# Mutational analysis of a minibinder against GldC

The binding site on gliding motility protein GldC, from Bacteroidota, poses two chemical problems. A binder must satisfy the backbone hydrogen-bonding groups along a strand edge, and it must cover a neighbouring hydrophobic surface bordered by charged residues. All structures and binding effects described here were predicted computationally, and none was measured.

Target sequence: MAEDISEIRINVTLDSDKIPSKITWSASDKGPDSKSEAKAILLSLFDVEQKDTLKIDLWTKEMQVNEMDRFFYNTLRALADTYVRATGNEKLAGAMQQFAAYFGEQSEVLKKETKS

Starting binder, 94 residues: SEAELIRLLFDFLNAMSAAQRAALRRAGGDDAAAAEERADRYFDELVSYIDDDGDPLTVTMDFEDDDGSTRTQIQFTLTPSSLTIRIRIRRRRQ

Co-folded model of the target and the binder:
Amino acid sequence: MAEDISEIRINVTLDSDKIPSKITWSASDKGPDSKSEAKAILLSLFDVEQKDTLKIDLWTKEMQVNEMDRFFYNTLRALADTYVRATGNEKLAGAMQQFAAYFGEQSEVLKKETKS
Amino acid sequence: SEAELIRLLFDFLNAMSAAQRAALRRAGGDDAAAAEERADRYFDELVSYIDDDGDPLTVTMDFEDDDGSTRTQIQFTLTPSSLTIRIRIRRRRQ
């Protein structure tokens, strides 16, 4: 009998106001020195009993608005990719990608990537 | 009870997220001070479950698919200065 166990550990340091000041994470598949730093995490759980989504959304106080815009831009694109892989619905996933492109333009993430 | 601790933990997480949103605002919006007060109240209540030994508060949520082939455990460990989230996924392959 074989069991595969995967573990992700996320450590959030809180300041005295209970605001995240540092986020680190590790994954069992990356080896013993896998600790990485992050400024933001979005975690969604579709709870079986409630049939609803539980959200854990955290970011450090060092996170800037332009970084948040880039984070959401990339997340929207990733969600579209996940949706088509999960459902095969290319039409809705394409619409999601079109919105992500609109978001990147309106938030100036795409323009900011070409300026210094 | 375990169910009450889970509800309180998520109340704390939601209040913290609301306080973080206000910190990113460029203009008016949600009241950050009110959200910070809620986060402090929920945090103090959570900490009251830490025993005299000072052990961290641990809350565990378990999820299992319909046939039991995949089991996911999410464990939250809270101290006065940290929150640790451990996501452990166990898959049976036969």

In the starting model, binder strand 3 paired with the target's N-terminal strand, while helix 1 lay against target Pro20, Ile56, Leu58 and Trp59. Each variant carried mutations in the binder and was compared with the template, the best design up to that point.

## 1. F63Y + L78E + R91D

Predicted binding was weaker, and the variant had no reliable pose. In the template, binder Phe63 lay against target Leu45 and Asp47, Leu78 grazed target Leu14, and Arg91 made a backbone hydrogen bond with target Asp4. New carboxylates beside a leucine and an aspartate may have been unfavourable, but the effects could not be separated.

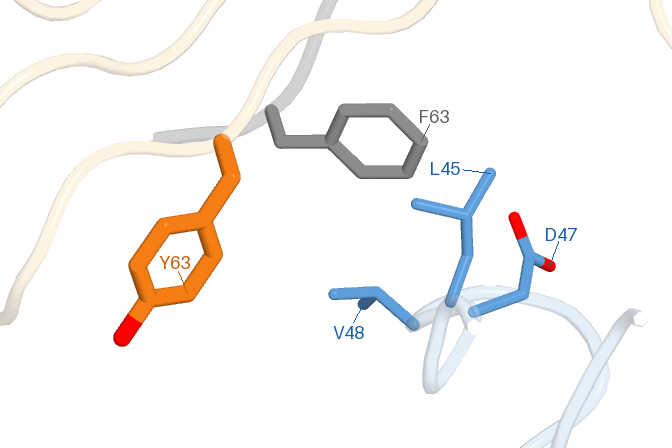
F63Y near target Leu45, Asp47 and Val48, with the old side chain in gray, the new one in orange and target residues in blue. Dashes in these pictures mark polar contacts in a single prediction; some don't hold up in repeat predictions, and the text doesn't count them.

## 2. Q20S

This mutation gave stronger predicted binding and became the template. In helix 1, serine kept the glutamine's packing and hydrogen bond with target Trp59, the latter to its backbone, but gave up target Ile19 and Pro20. A smaller polar residue may fit this spot more easily.

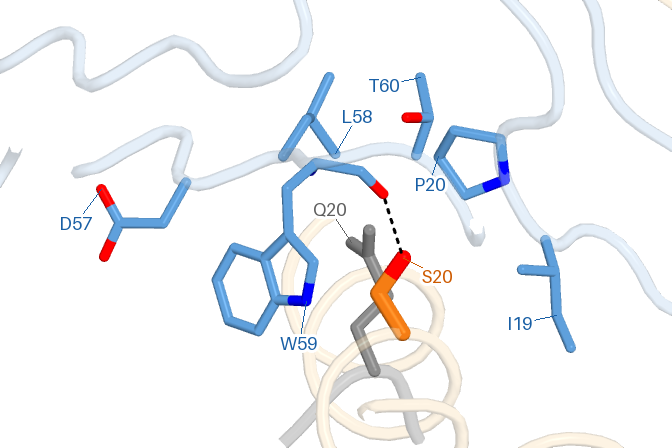
Q20S with target Ile19, Pro20 and Asp57 to Thr60.

## 3. S20V + L83V + I87L

The variant was predicted to bind more weakly. Binder Val20 reached target Ile19 and Pro20 but, lacking a hydroxyl, lost the hydrogen bond to Trp59, one possible cause. In strand 3, Val83 and Leu87 preserved backbone pairing with target Val12 and Ile8, and Leu87 added packing against Ile8.

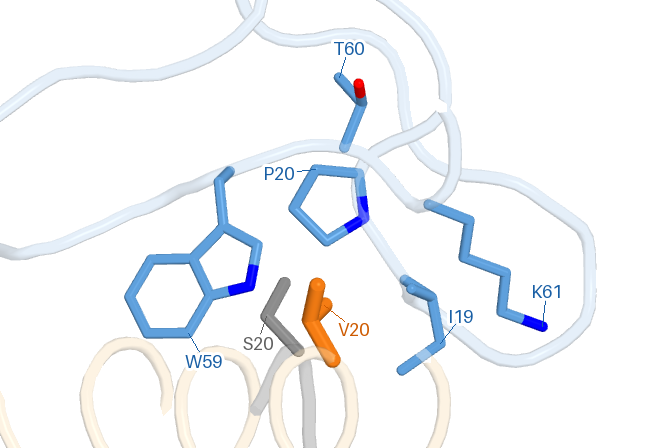
S20V with target Ile19, Pro20 and Trp59 to Lys61.

## 4. R21Y + I87K

Predicted binding was much weaker, with no dependable model of the complex. Binder Arg21 had rested on target Trp59, and Ile87 had paired with target Ile8. A charge at this hydrophobic strand position was plausibly costly, although the tyrosine may also have contributed.

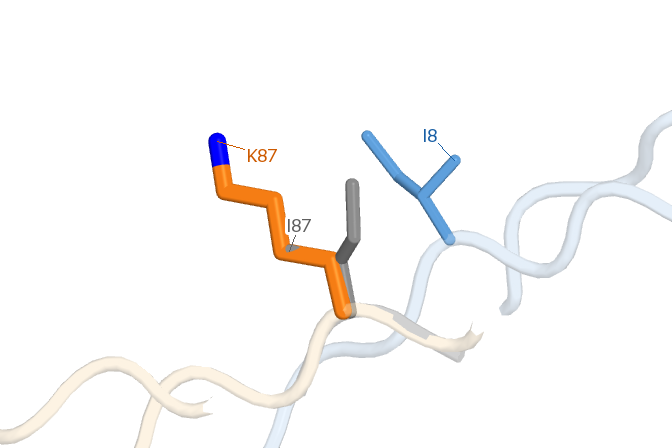
I87K beside target Ile8.

## 5. R21E + E36M + I87N

Together these mutations gave weaker predicted binding. Binder Glu21 still touched target Trp59, while Met36 in helix 2 removed a like-charge pairing with target Asp17 and reached Ile19. Asn87 kept the backbone bond to target Ile8, but asparagine is polar and favours strands less than isoleucine, which may have outweighed any gain.

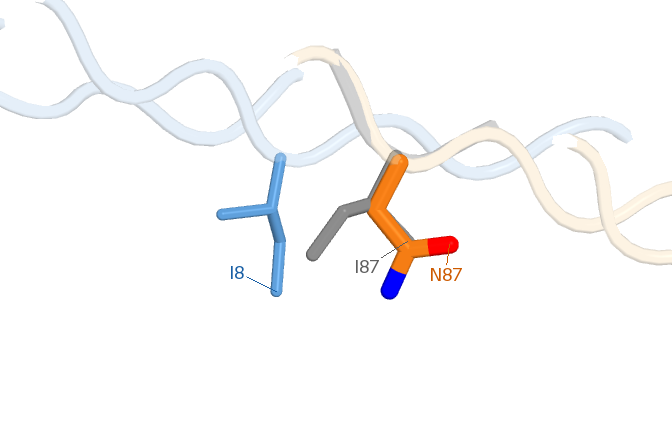
I87N beside target Ile8.

## 6. L13E + E36M + L83V

Binding was predicted to be much weaker, and the pose was uncertain. Binder Leu13 had covered target Ile56, so burial of a carboxylate there is a likely explanation. The other mutations, near target Asp17 and Val12, had each appeared earlier in variants that retained a pose.

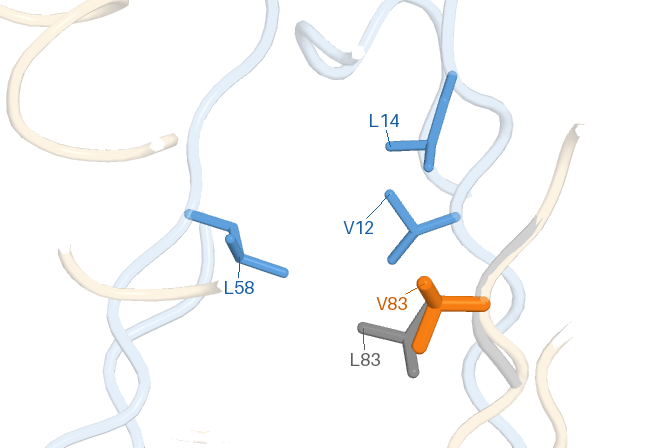
L83V with target Val12, Leu14 and Leu58.

## 7. M16V

Predicted binding was essentially unchanged, and the template was retained. In helix 1, valine kept the methionine's contacts with target Pro20 and Leu58 and exchanged Leu14 for Lys18. A shorter aliphatic side chain apparently sufficed.

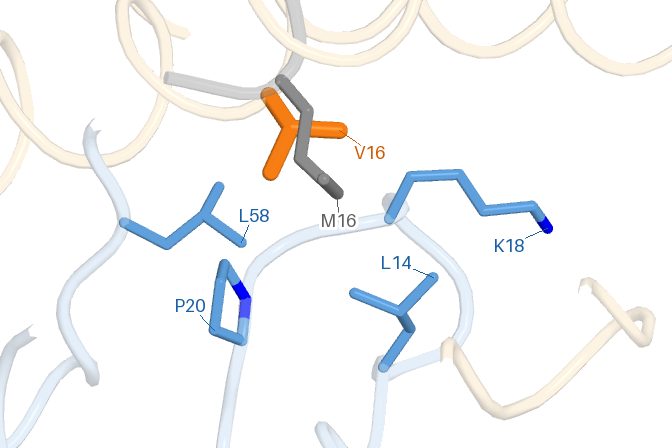
M16V with target Leu14, Lys18, Pro20 and Leu58.

## 8. A27M + I85D + R86K

This combination made predicted binding much weaker and yielded no credible pose. Binder Ala27, in a loop, had no consistent target contact, whereas Ile85 paired with target Ile10 and Arg86 formed a salt bridge with target Glu7. Lysine conserves that charge, so the likelier cause was aspartate, a poor strand former, within the paired segment.

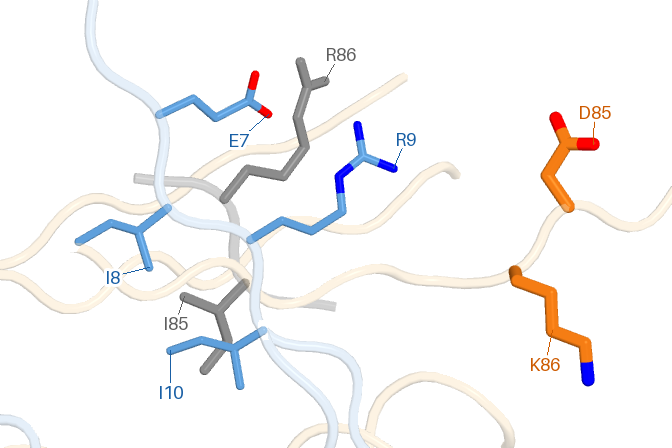
R86K and I85D laid onto the template's pose, with target Glu7 to Ile10.

## 9. S81A

There was no appreciable change in predicted binding. This binder loop residue bonded to target Leu14 through its backbone both before and after, suggesting that the hydroxyl was dispensable.

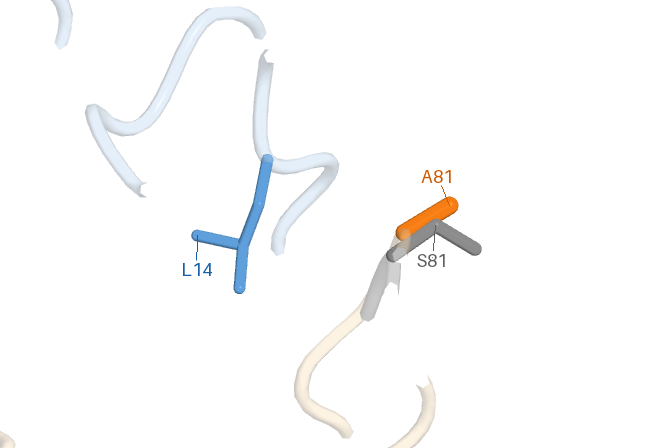
S81A beside target Leu14.

## 10. A23R + L24M + P80E

Predicted binding was stronger, and all three mutations were carried forward. Binder Leu24 had touched target Met63, whereas Met24 also reached Gln64, Val65 and Met68. Arg23 brushed target Lys61 where alanine had made no lasting contact, and Glu80, like proline, only skimmed target Lys18. Broader coverage by the flexible methionine may have helped, but no mutation was tested alone.

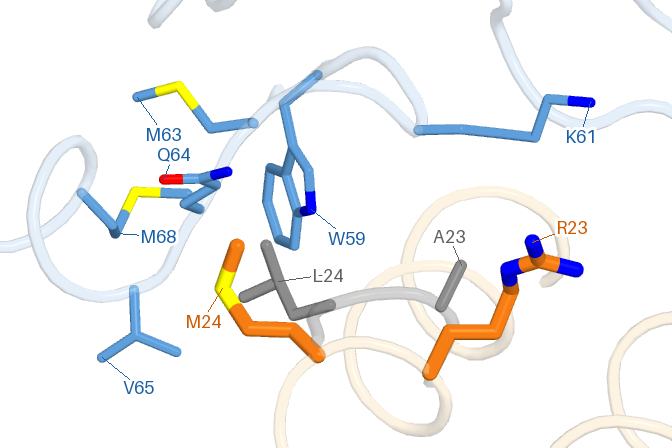
L24M and A23R with target Trp59, Lys61, Met63, Gln64, Val65 and Met68.

## 11. L13F + R21A

The pair produced stronger predicted binding and became the template. Binder residues 13 and 21 kept their partners, target Ile56 and Trp59, so the contacts did not explain the gain. Phenylalanine may cover the isoleucine more fully, or alanine may sit more easily against the indole ring.

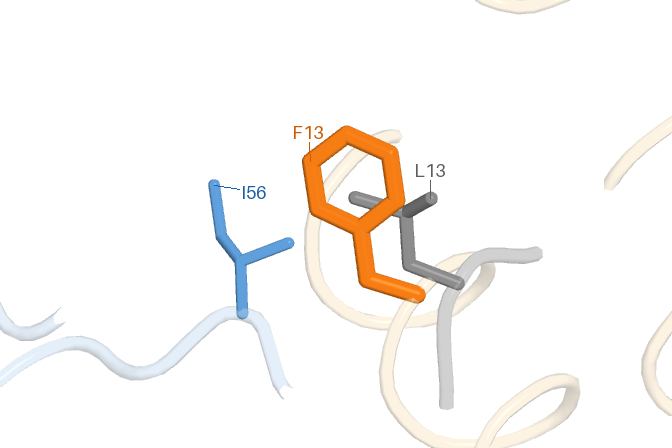
L13F beside target Ile56.

## 12. S82T

Predicted binding stayed about the same, and the mutation was not kept. At the start of binder strand 3, both residues made only marginal contact with target Val12 and Leu14, leaving the added methyl group little to do.

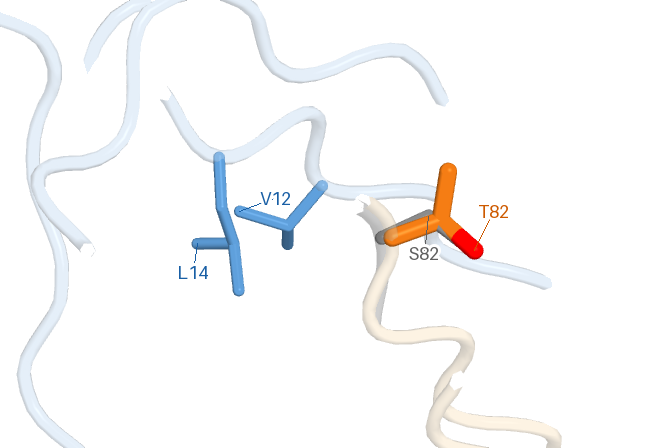
S82T with target Val12 and Leu14.

## 13. E36R + D55G

These mutations were neutral for predicted binding and were not adopted. Binder Arg36 replaced repulsion from target Asp17 with a salt bridge. However, binder Arg23 lost the bridge it made to Asp17 in the template and turned toward target Lys61, so the changes may have cancelled. Loop residue 55 had no consistent target contact in either form.

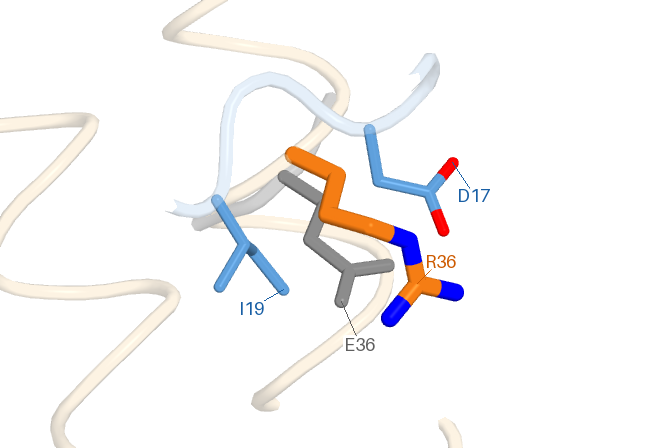
E36R with target Asp17 and Ile19.

## 14. S20K + R86Y + I89L

Much weaker binding was predicted. Binder Tyr86 exchanged the salt bridge with target Glu7 for a hydrogen bond, although it removed a like charge beside target Arg9. Lys20 still lay against target Trp59, and Leu89 still paired with target Ser6. The lost salt bridge and the long, charged residue at position 20 were both plausible causes.

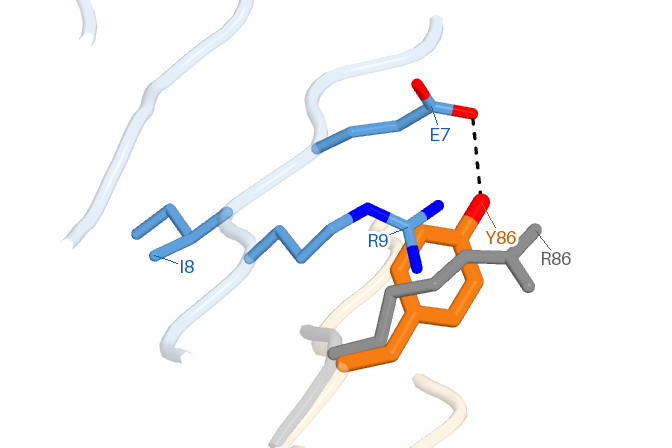
R86Y with target Glu7, Ile8 and Arg9.

## 15. S81T

The variant matched the template in predicted binding, or nearly so, and did not replace it. Binder Thr81 kept the backbone hydrogen bond to target Leu14, as alanine had, again suggesting that side-chain identity mattered little among small residues.

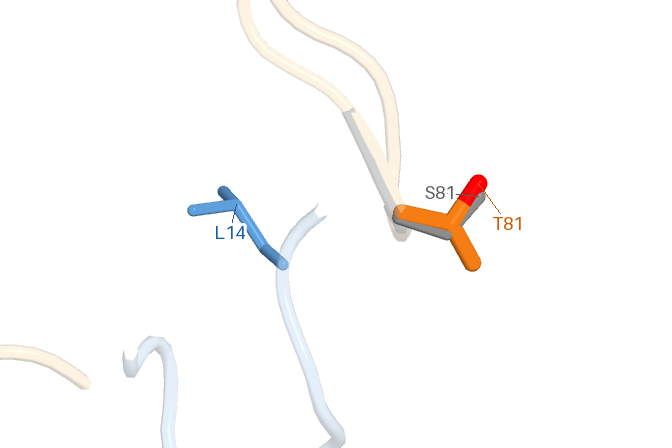
S81T beside target Leu14.

## 16. A21Y

Predicted binding became weaker. Binder Tyr21 contacted target Trp59, as alanine did, so a lost partner was not the reason. The ring may be too bulky here, and could also have contributed to the result for R21Y + I87K.

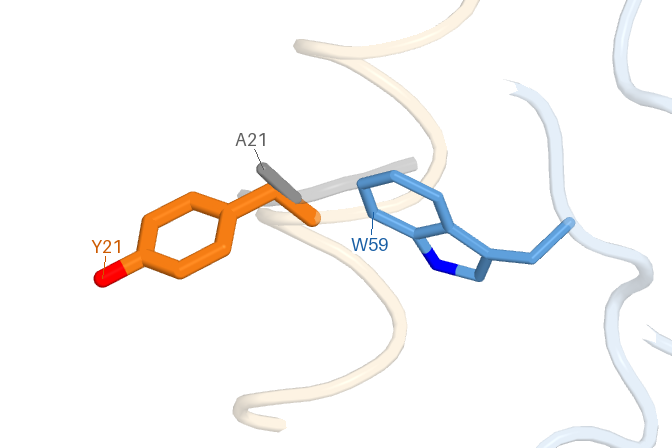
A21Y beside target Trp59.

## 17. M16F + I89H

The predicted binding of this variant was much weaker. Binder Phe16 added target Leu14, Lys18 and Ile19 to the methionine's partners, and His89 kept the backbone bond to target Ser6. Elsewhere, binder Phe12, Ser17 and Arg23 lost their contacts with target Lys18, Asp57 and Asp17, respectively. The ring may have displaced helix 1, though a cost from histidine could not be excluded.

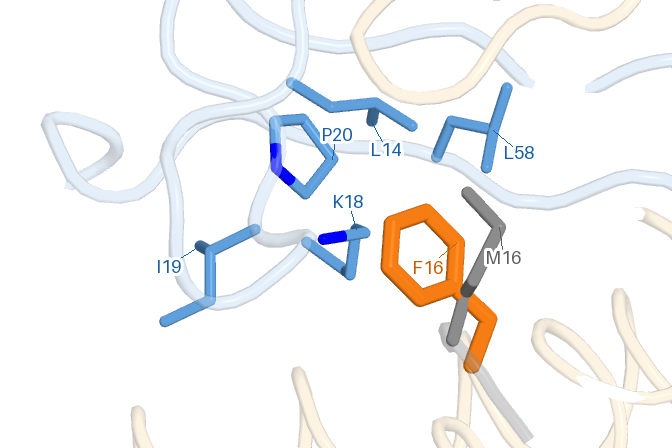
M16F with target Leu14, Lys18, Ile19, Pro20 and Leu58.

## 18. F12Y + M24K

The outcome was weaker predicted binding. Binder Tyr12 kept its packing with target Lys18 and added a hydrogen bond to that residue's backbone. Lys24 bonded to the backbone of target Met63 but lost the methionine's packing with Met63, Val65 and Met68. The new polar bonds probably did not repay the lost hydrophobic contact.

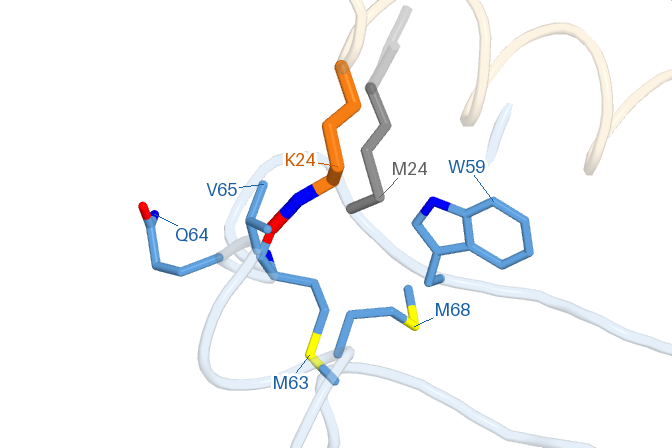
M24K with target Trp59, Met63, Gln64, Val65 and Met68.

## Final design and requirements of the site

The best design was variant 11, which carried L13F, Q20S, R21A, A23R, L24M and P80E. Its interface was modelled with confidence, and its predicted binding was much stronger than that of the starting binder.

Final sequence: SEAELIRLLFDFFNAMSAASAARMRRAGGDDAAAAEERADRYFDELVSYIDDDGDPLTVTMDFEDDDGSTRTQIQFTLTESSLTIRIRIRRRRQ

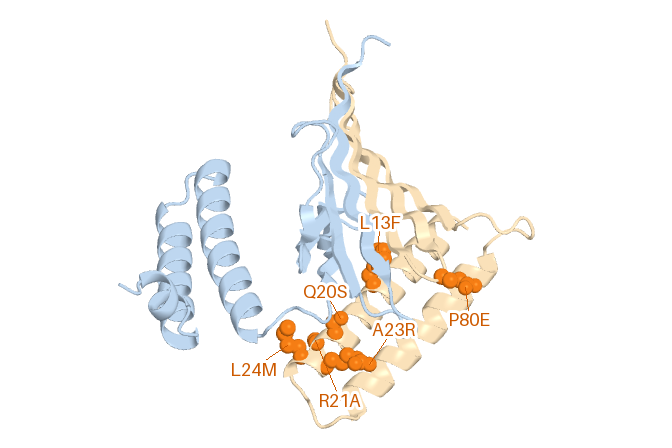
The final complex, with the target in pale blue, the binder in pale orange and side chains that differ from the start as orange spheres.

The predictions favoured a binder strand that pairs through its backbone with the target from Asp4 to Leu14. Isoleucine suited binder positions 85, 87 and 89, and Arg86 complemented target Glu7. Small residues were interchangeable at positions 81 and 82.

Along helix 1, the models favoured hydrophobic residues at binder positions 10 and 13 against target Ile56, a moderate aliphatic residue at 16 against target Pro20 and Leu58, and methionine at 24 against target Met63, Val65 and Met68. Small side chains, serine at 20 and alanine at 21, suited target Trp59. Arg23 paired with target Asp17, and moving that salt bridge to position 36 brought no predicted gain.

The predictions argued against tyrosine at binder position 21. Less directly, because the mutations were tested in combination, they also disfavoured an aromatic ring at 16 and charged or polar residues at 13, 24, 85, 87 and 89.